The target is UPF0178 protein C6I21_11755 from Alkalicoccus urumqiensis.

Target sequence: MSRRSMKKILLDADASPVTKLVLSHCEAMSIPLTVVHSRDHVPRDGWPDWVDVHIVEAGPDAADFQLLAECRRGDLVITGDIGLAALCIGRGAEVLQFKGDRIRPEELDMLLALRYETQKARRRGKYGRGPSARSRDDDDRFARMLQTLTEAWSKGDGDV

Starting nanobody, numbered sequentially along the chain: QVQLQESGGGSVQAGGSLTLSCAASGYTFSSYAMGWFRQAPGKENEGVAAINRSGGSTTYADSVKGRFTISRDNAKDTVYLRMNSLKPEDTAIYYCASIRYDISTGELTIYWGQGTQVTVSS

The two are predicted to dock like this:
């Protein structure tokens, strides 16, 4: 075994809009991929044998707890959940959102406060509009940032 | 004791401008992100703008992008919201908030101001 752990990508695959992009990238770059999803979201064709798959019970937070349990320093976590993102960043991981935005530690104060107020409104049932539809530009932005964050991984340490 | 005091609110005609200020005391202001939130009559509290601890990064609600500017002066322990091109739907009580997330403990701390009324008439 090398003196450093191999970096991996962790994907929250429940209703993920980027699963095919991530699979193609990890296959092309020989990057280990861990996916977590509920039993309700098993893909029709299954997962390739090289993917480390964790199936969890349906419900809030189960996938988040599993992703956090698998998360190590230097890993890349792909999630749309700012709360999970904050926990993973605390473990030294990088976080990439489905729209292609990298989350920086210095932004967490702002992002968590805005999320907190939005969740209060939704719990009271007064908020109606969901997220906007995903575009081809979102896919391109995600793919470019994914490449940027992982391009050094094949060269050893991956410290950037 | 942490204190956040908003000022600069008032009544203005549509298309007008106001600048809100929030003076902080009783804690290390530069160690906290700052935000402005508003609550309109009959609506939930919503985030308007936020700025990180150093002032190097900002974010805005879509409804105010291009019209509002958040800034901070860490030497004066003050955060500002410059509001241009005001619309009647901007009418609300505006609150400043001081926000810190501790990555090591997972704790989110929010201190709230008292609020200042902004009224925009057509």
């Amino acid at each position: 075994m090398s003196r450093r752990s191999m970096k991996k990508i962790l994907l929250d695959a429940d209703a993920s809009p980027v699963t095919k992009l991530v699979l193609s990238h990890c296959e092309a770059m020989s990057i280990p991929l861990t996916v977590v999803h509920s039993r309700d979201h098993v893909p029709r064709d299954g997962w390739p044998d090289w993917v480390d798959v964790h199936i969890v019970e349906a419900g809030p937070d189960a996938a988040d707890f599993q992703l956090l349990a698998e998360c190590r320093r230097g890993d890349l976590v792909i999630t749309g959940d700012i709360g999970l993102a904050a926990l993973c960043i605390g473990r030294g991981a990088e976080v990439l959102q489905f729209k292609g935005d990298r989350i920086r530690p210095e932004e967490l104060d702002m992002l968590l406060a805005l999320r907190y107020e939005t969740q209060k409104a939704r719990r009271r049932g007064k908020y109606g509009r969901g997220p906007s539809a995903r575009s081809r530009d979102d896919d391109d932005r995600f793919a470019r940032m994914l490449q940027t964050l992982t391009e050094a991984w094949s060269k050893g340490d991956g410290d950037v | 004791q942490v204190q956040l005091q908003e000022s600069g609110g008032g009544s203005v005609q549509a298309g007008g401008s106001l600048t809100l200020s929030c003076a902080a005391s009783g804690y290390t202001f530069s160690s906290y992100a700052m935000g402005w939130f508003r609550q309109a009559p009959g609506k939930e509290n919503e985030g308007v703008a936020a700025i990180n601890r150093s002032g190097g990064s900002t974010t805005y609600a879509d409804s105010v992008k291009g019209r509002f500017t958040i800034s901070r002066d860490n030497a004066k322990d003050t955060v500002y919201l410059r509001m241009n091109s005001l619309k009647p739907e901007d009418t609300a009580i505006y609150y400043c908030a001081s926000i810190r997330y501790d990555i090591s403990t997972g704790e989110l701390t929010i201190y709230w101001g008292q609020g200042t009324q902004v009224t925009v008439s057509s």

The structures and binding outcomes described here are computed predictions, with no experimental measurements behind them.

## Mutant 1: p.Arg53His

The predicted affinity of p.Arg53His, set against the starting design as baseline, comes out far behind. Arg53, in the binder's CDR2, forms a salt bridge with target Asp109, whereas the mutant cannot be placed reliably on the target. Histidine is shorter and mostly uncharged at neutral pH, so it probably cannot sustain that pairing.

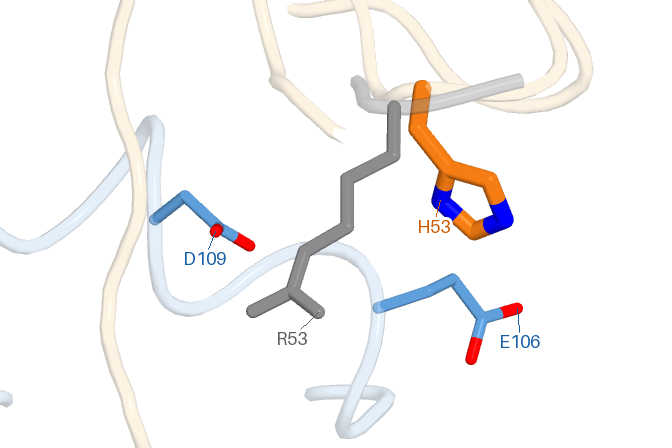
The p.Arg53His replacement beside target Glu106 and Asp109, with the old side chain gray, the new one orange and target residues blue. In every panel, a dashed line is a polar contact in that particular model; some don't hold up in repeat predictions, and the text doesn't count them.

## Mutant 2: p.Arg53Ser

For p.Arg53Ser, the predicted strength of binding shrinks. Serine makes no consistent contact in place of the salt bridge, the binder shifts, and the backbone hydrogen bond from its Tyr101 to target Asp109 disappears. The arginine may therefore help hold the neighboring CDR3 loop in register.

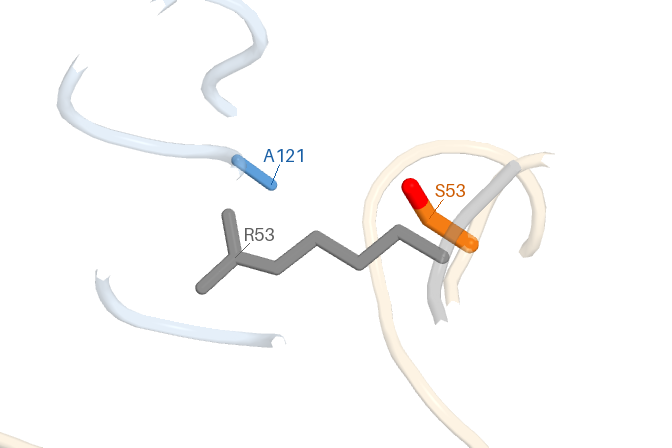
The p.Arg53Ser replacement and target Ala121, with the old binder laid onto the new pose.

## Mutant 3: p.Leu108Ile

The p.Leu108Ile replacement is predicted to reduce binding greatly. The binder's Leu108, in CDR3, rests against target Leu112, but isoleucine leaves the binding mode uncertain. The two side chains are equally large and similarly hydrophobic, which points to shape: branching next to the backbone may suit this loop poorly.

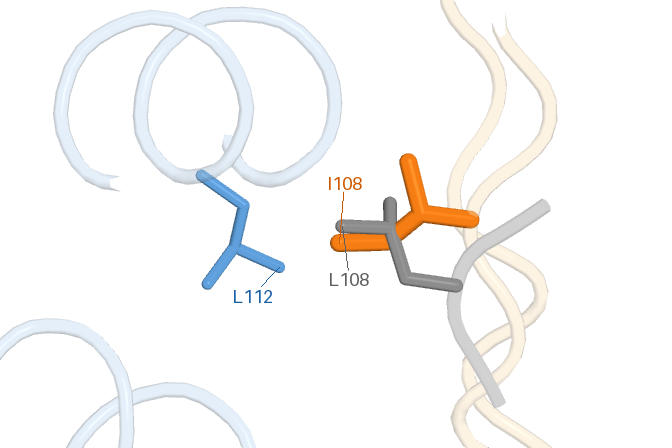
The p.Leu108Ile replacement beside target Leu112.

## Mutant 4: p.Ala33Lys/p.Tyr101Trp

For p.Ala33Lys/p.Tyr101Trp, the predicted effect on binding is strongly unfavorable. Binder Ala33, in CDR1, lies against target Asp109, while Tyr101 contacts target Ala86, Leu108, Asp109 and Leu112. The mutant has no dependable pose. Both replacements add bulk around the same aspartate, and crowding could outweigh any attraction from lysine, although neither can be blamed individually.

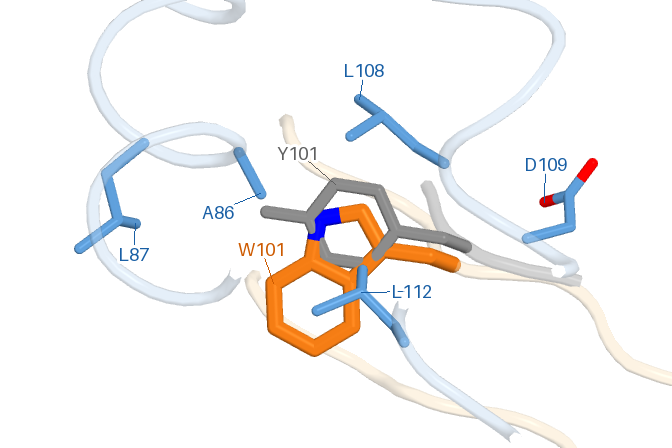
The p.Tyr101Trp replacement near target Ala86, Leu108, Asp109 and Leu112, with the mutant laid onto the earlier pose.

## Mutant 5: p.Ser57Asn/p.Arg100Gln

With p.Ser57Asn/p.Arg100Gln, the binder is expected to hold the target much less firmly. Its Ser57, in CDR2, only grazes target Glu107 and Met110, and its Arg100, in CDR3, only grazes Asp109. Such light contacts do not explain why a well-defined complex is lost. Added bulk at position 57 or lost charge at position 100 could each contribute.

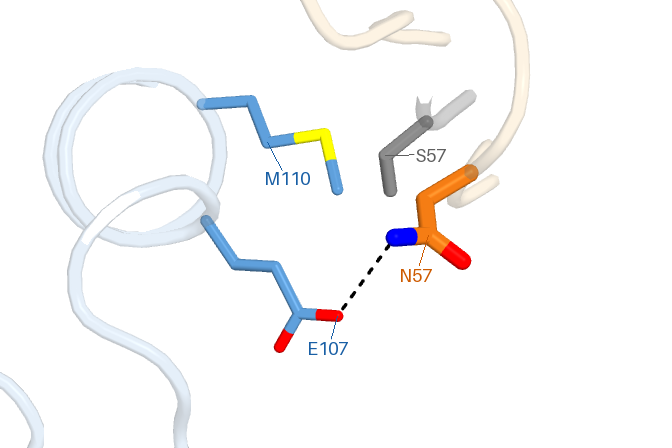
The p.Ser57Asn replacement beside target Glu107 and Met110.

## Mutant 6: p.Ile103Pro

The modelled affinity of p.Ile103Pro comes out behind that of the baseline. Binder Ile103, in CDR3, meets the hydrophobic pair Ile89 and Leu108 on the target; with proline, no clear placement emerges. Proline offers less reach and constrains the backbone, either of which might disturb this packing.

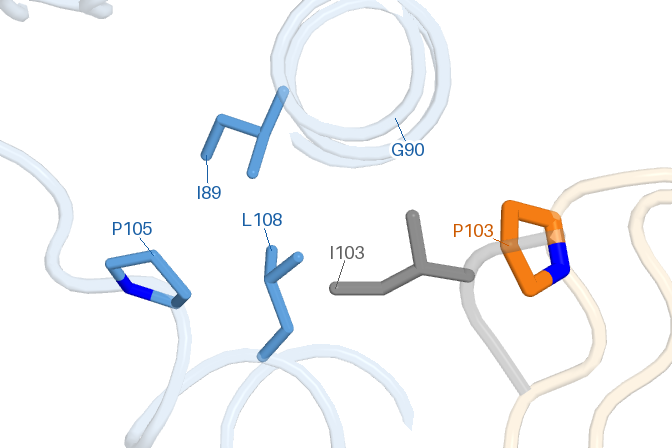
The p.Ile103Pro replacement near target Ile89, Pro105 and Leu108.

## Mutant 7: p.Asn52Thr

For p.Asn52Thr, the predicted strength of binding grows. Binder Asn52, in CDR2, makes only glancing contact with target Glu106 and Met110, whereas threonine settles against Glu107 and Met110. Its compact shape and methyl group plausibly suit the nonpolar methionine better than an amide does. This mutant becomes the baseline.

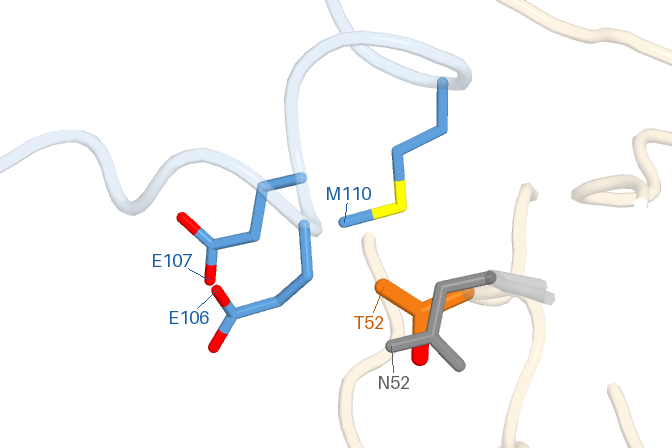
The p.Asn52Thr replacement beside target Glu106, Glu107 and Met110.

## Mutant 8: p.Ala50Leu

The p.Ala50Leu replacement is predicted to reduce binding relative to the new baseline. Binder Ala50, in CDR2, touches target Met110. Leucine keeps that contact and reaches target Leu114, but the binder's framework residue Phe37 loses its own contact with Leu114. The larger side chain seems to compete with a neighbor for the same surface, so the baseline keeps alanine.

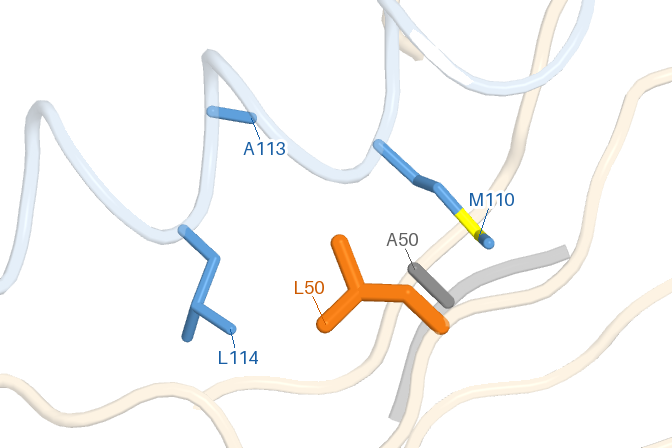
The p.Ala50Leu replacement beside target Met110, Ala113 and Leu114.

## Mutant 9: p.Arg100Ser

For p.Arg100Ser, the computed effect on binding is unfavorable. Serine, like arginine, merely brushes target Asp109, and the differences lie elsewhere. Binder Ser57 gains packing with target Glu107, and binder Thr59 with target Leu111 and Leu114. However, two hydrogen bonds go, from binder Asn45 to target Glu117 and from the Tyr101 backbone to target Asp109. Arg100 may act indirectly, through loop shape or its charge near an acidic surface.

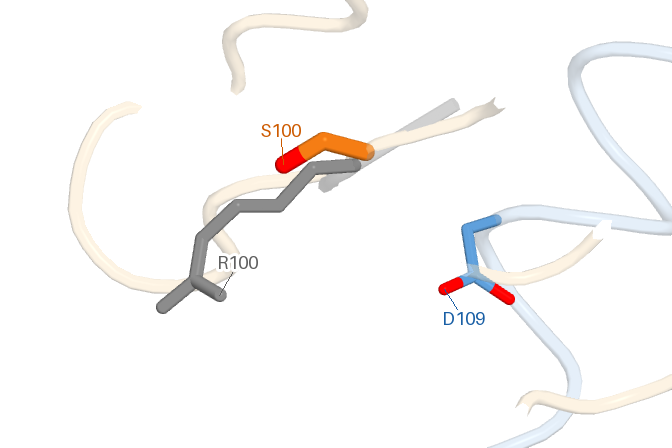
The p.Arg100Ser replacement beside target Asp109.

## Mutant 10: p.Tyr101Gly

With p.Tyr101Gly, the binder is predicted to hold the target far less firmly. Glycine removes the ring that lies against target Ala86, Leu108 and Leu112, and the model no longer settles on a complex. Glycine could in principle still make the backbone hydrogen bond to target Asp109, so lost packing and a looser loop are the likelier causes.

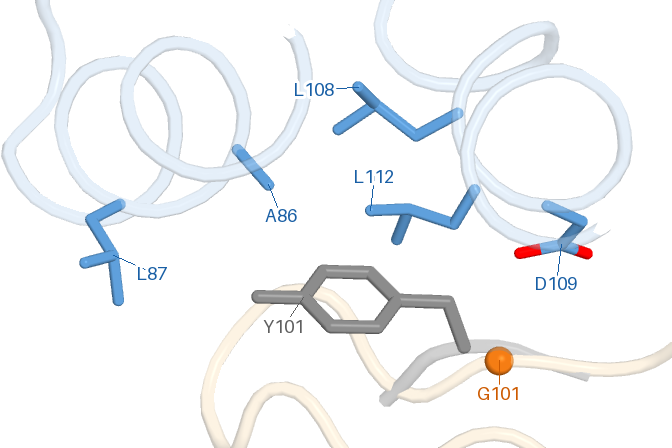
The p.Tyr101Gly replacement near target Ala86, Leu108, Asp109 and Leu112.

## Mutant 11: p.Thr52His

The expected affinity of p.Thr52His, set against the baseline, comes out far behind. The threonine's fit against target Glu107 and Met110 gives way to an uncertain pose. An imidazole ring may be too large for a space that accepts asparagine and favors threonine.

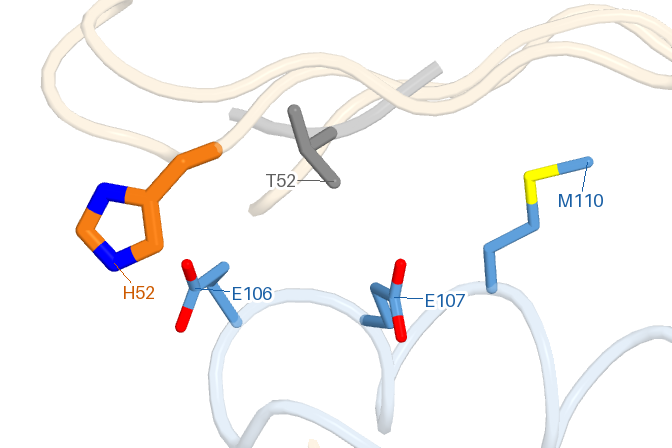
The p.Thr52His replacement beside target Glu106, Glu107 and Met110.

## Mutant 12: p.Thr52Gly/p.Tyr101Phe

For p.Thr52Gly/p.Tyr101Phe, the predicted strength of binding shrinks sharply, and no reliable arrangement emerges. Glycine removes the side chain that meets target Glu107 and Met110, while phenylalanine keeps the ring at binder position 101 but drops its hydroxyl. Because the replacements come together, the result does not establish that the hydroxyl matters.

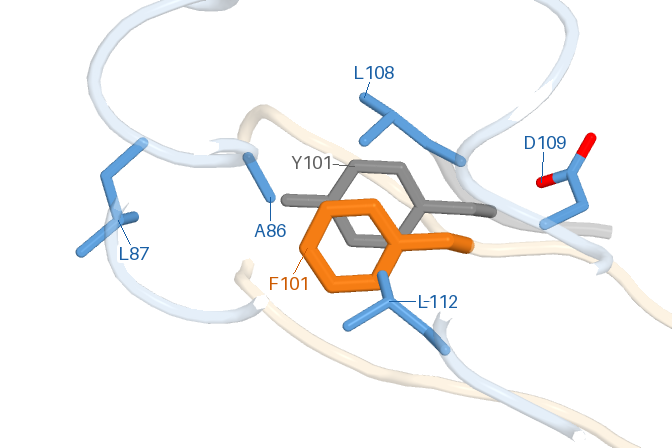
The p.Tyr101Phe replacement near target Ala86, Leu108, Asp109 and Leu112.

## Mutant 13: p.Ala33His/p.Thr58Ile

The p.Ala33His/p.Thr58Ile pair is predicted to reduce binding greatly. In the baseline, binder Ala33 sits against target Asp109 and Thr58, in CDR2, skims target Met110; the mutant's position is unresolved. As with lysine, a larger residue at position 33 may lack room, but here too a second replacement clouds the inference.

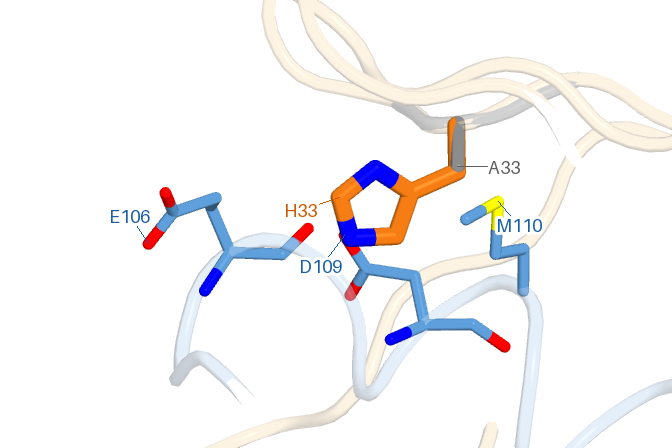
The p.Ala33His replacement near target Glu106, Asp109 and Met110, with the mutant laid onto the earlier pose.

## Mutant 14: p.Arg53Phe

For p.Arg53Phe, the predicted effect on binding is unfavorable. Phenylalanine leans on target Glu106 instead of pairing with Asp109. Binder Ala50 gains contact with target Leu114, and binder Ser57 with target Glu107, but the Tyr101 backbone bond to Asp109 is lost again. Histidine, serine and phenylalanine all fall short, suggesting that this site needs arginine's charge and reach.

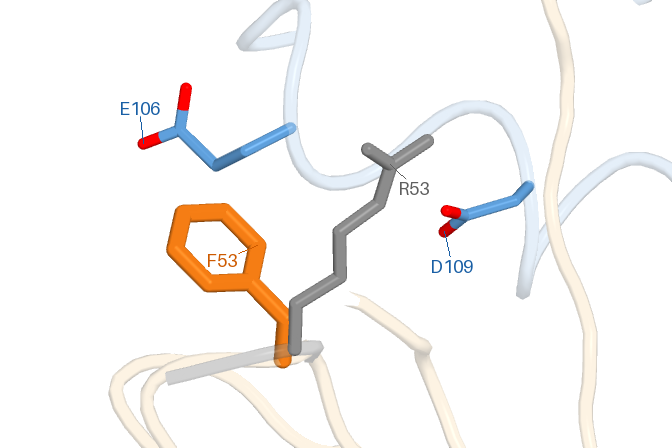
The p.Arg53Phe replacement beside target Glu106 and Asp109.

## Mutant 15: p.Gly106Ala/p.Leu108Tyr

With p.Gly106Ala/p.Leu108Tyr, the binder is predicted to hold the target more firmly. In the baseline, its Leu108 contacts target Leu112 and Tyr116. Tyrosine keeps both, adds Ala113 and forms a hydrogen bond with Glu117, a fitting role for a ring with a polar tip on a helix face that is partly hydrophobic and partly acidic. Binder Ala106, also in CDR3, just reaches target Leu87, where glycine has no lasting contact.

Elsewhere, binder Gly47 gains a backbone hydrogen bond to target Thr118, and binder Ile103 meets target Pro105. Binder Ile110 trades target Ala113 for Glu117, and binder Asn45 loses its bond to that glutamate. The tyrosine makes the more visible contribution, but the gain belongs to the pair, and both replacements enter the baseline.

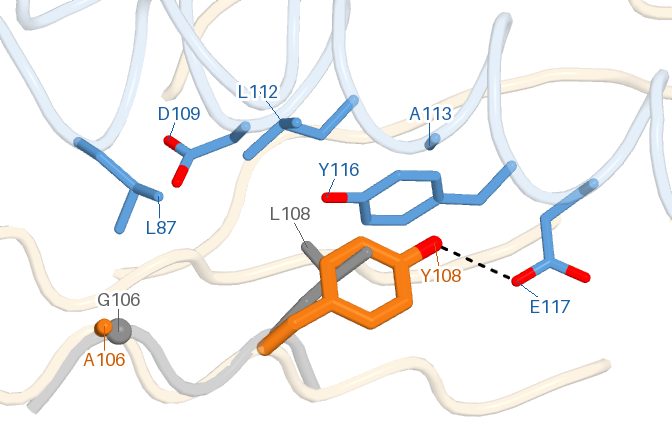
The p.Gly106Ala/p.Leu108Tyr replacements near target Leu87, Leu112, Ala113, Tyr116 and Glu117.

## Mutant 16: p.Ile103Pro/p.Tyr108Trp

The computed affinity of p.Ile103Pro/p.Tyr108Trp comes out far behind the updated baseline, with no trustworthy pose. Proline replaces the isoleucine that contacts target Pro105 and Leu108, and tryptophan lacks the hydroxyl that can bond to target Glu117. Proline alone is already unfavorable on an earlier baseline, so the tryptophan's share remains unknown.

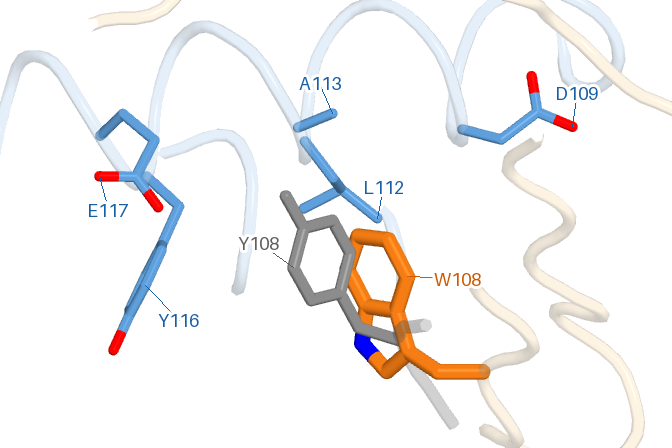
The p.Tyr108Trp replacement near target Leu112, Ala113, Tyr116 and Glu117.

## Mutant 17: p.Ser57Asp

For p.Ser57Asp, the predicted strength of binding shrinks markedly. In the current baseline, binder Ser57 both touches target Glu107 and forms a hydrogen bond with it; with aspartate, the complex is poorly defined. Repulsion between carboxylates is a plausible cause. Size may matter too, since neutral asparagine also fares badly here, albeit alongside another replacement.

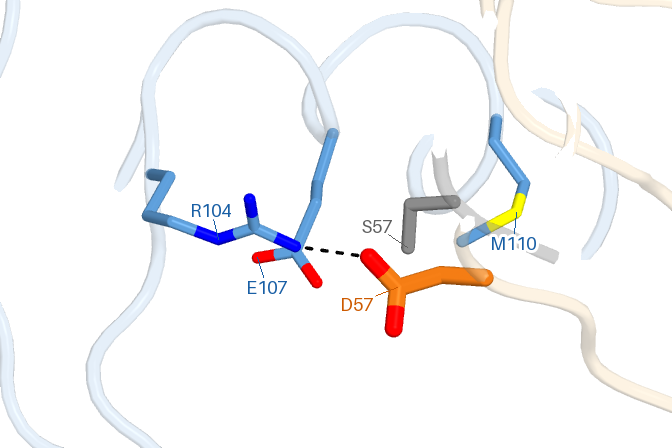
The p.Ser57Asp replacement beside target Arg104, Glu107 and Met110.

## What the target favors

The best design is mutant 15, which carries p.Asn52Thr/p.Gly106Ala/p.Leu108Tyr. It is predicted to bind far better than the starting nanobody, although confidence in its modelled interface is only moderate.

Final sequence: QVQLQESGGGSVQAGGSLTLSCAASGYTFSSYAMGWFRQAPGKENEGVAAITRSGGSTTYADSVKGRFTISRDNAKDTVYLRMNSLKPEDTAIYYCASIRYDISTAEYTIYWGQGTQVTVSS

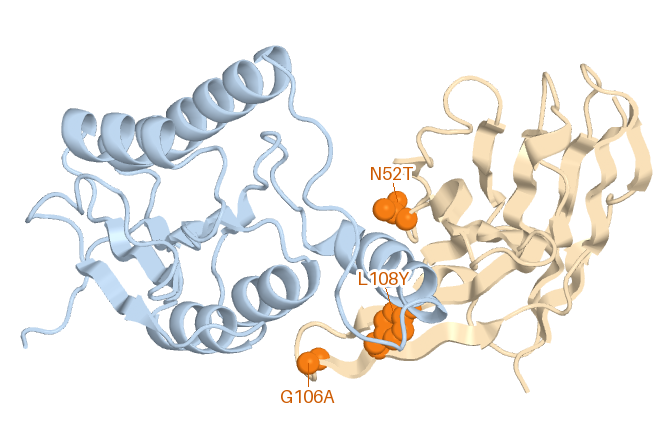
The whole final complex, with the target pale blue, the binder pale orange and the side chains that differ from the start as orange spheres.

The predictions favor a binder that follows the target helix from Pro105 to Ala121, covering its hydrophobic residues and supplying partners for its acidic ones. Target Asp109 is central, taking a salt bridge from binder Arg53 and a backbone hydrogen bond from binder Tyr101. Around target Glu107 and Met110, the preference is for compact binder side chains: alanine at 50, threonine at 52 and serine at 57.

In the binder's CDR3, the favored arrangement has tyrosine at 101 against target Ala86, Leu108 and Leu112, and isoleucine at 103 against target Pro105 and Leu108. Tyrosine at binder position 108, tested together with Ala106, spans target Leu112, Ala113 and Tyr116 and bonds to Glu117. Binder Phe37, Gly47, Thr59, Ile99, Ile110 and Trp112 also contribute contacts, though none is varied.

The predictions argue against giving up either binder arginine at 53 or 100, adding bulk at 50 or 52 (and possibly 33), or placing an acid at 57. They also disfavor glycine at 101, proline at 103 and isoleucine at 108. Extra packing appears to be poor compensation when it costs the polar contacts with target Asp109.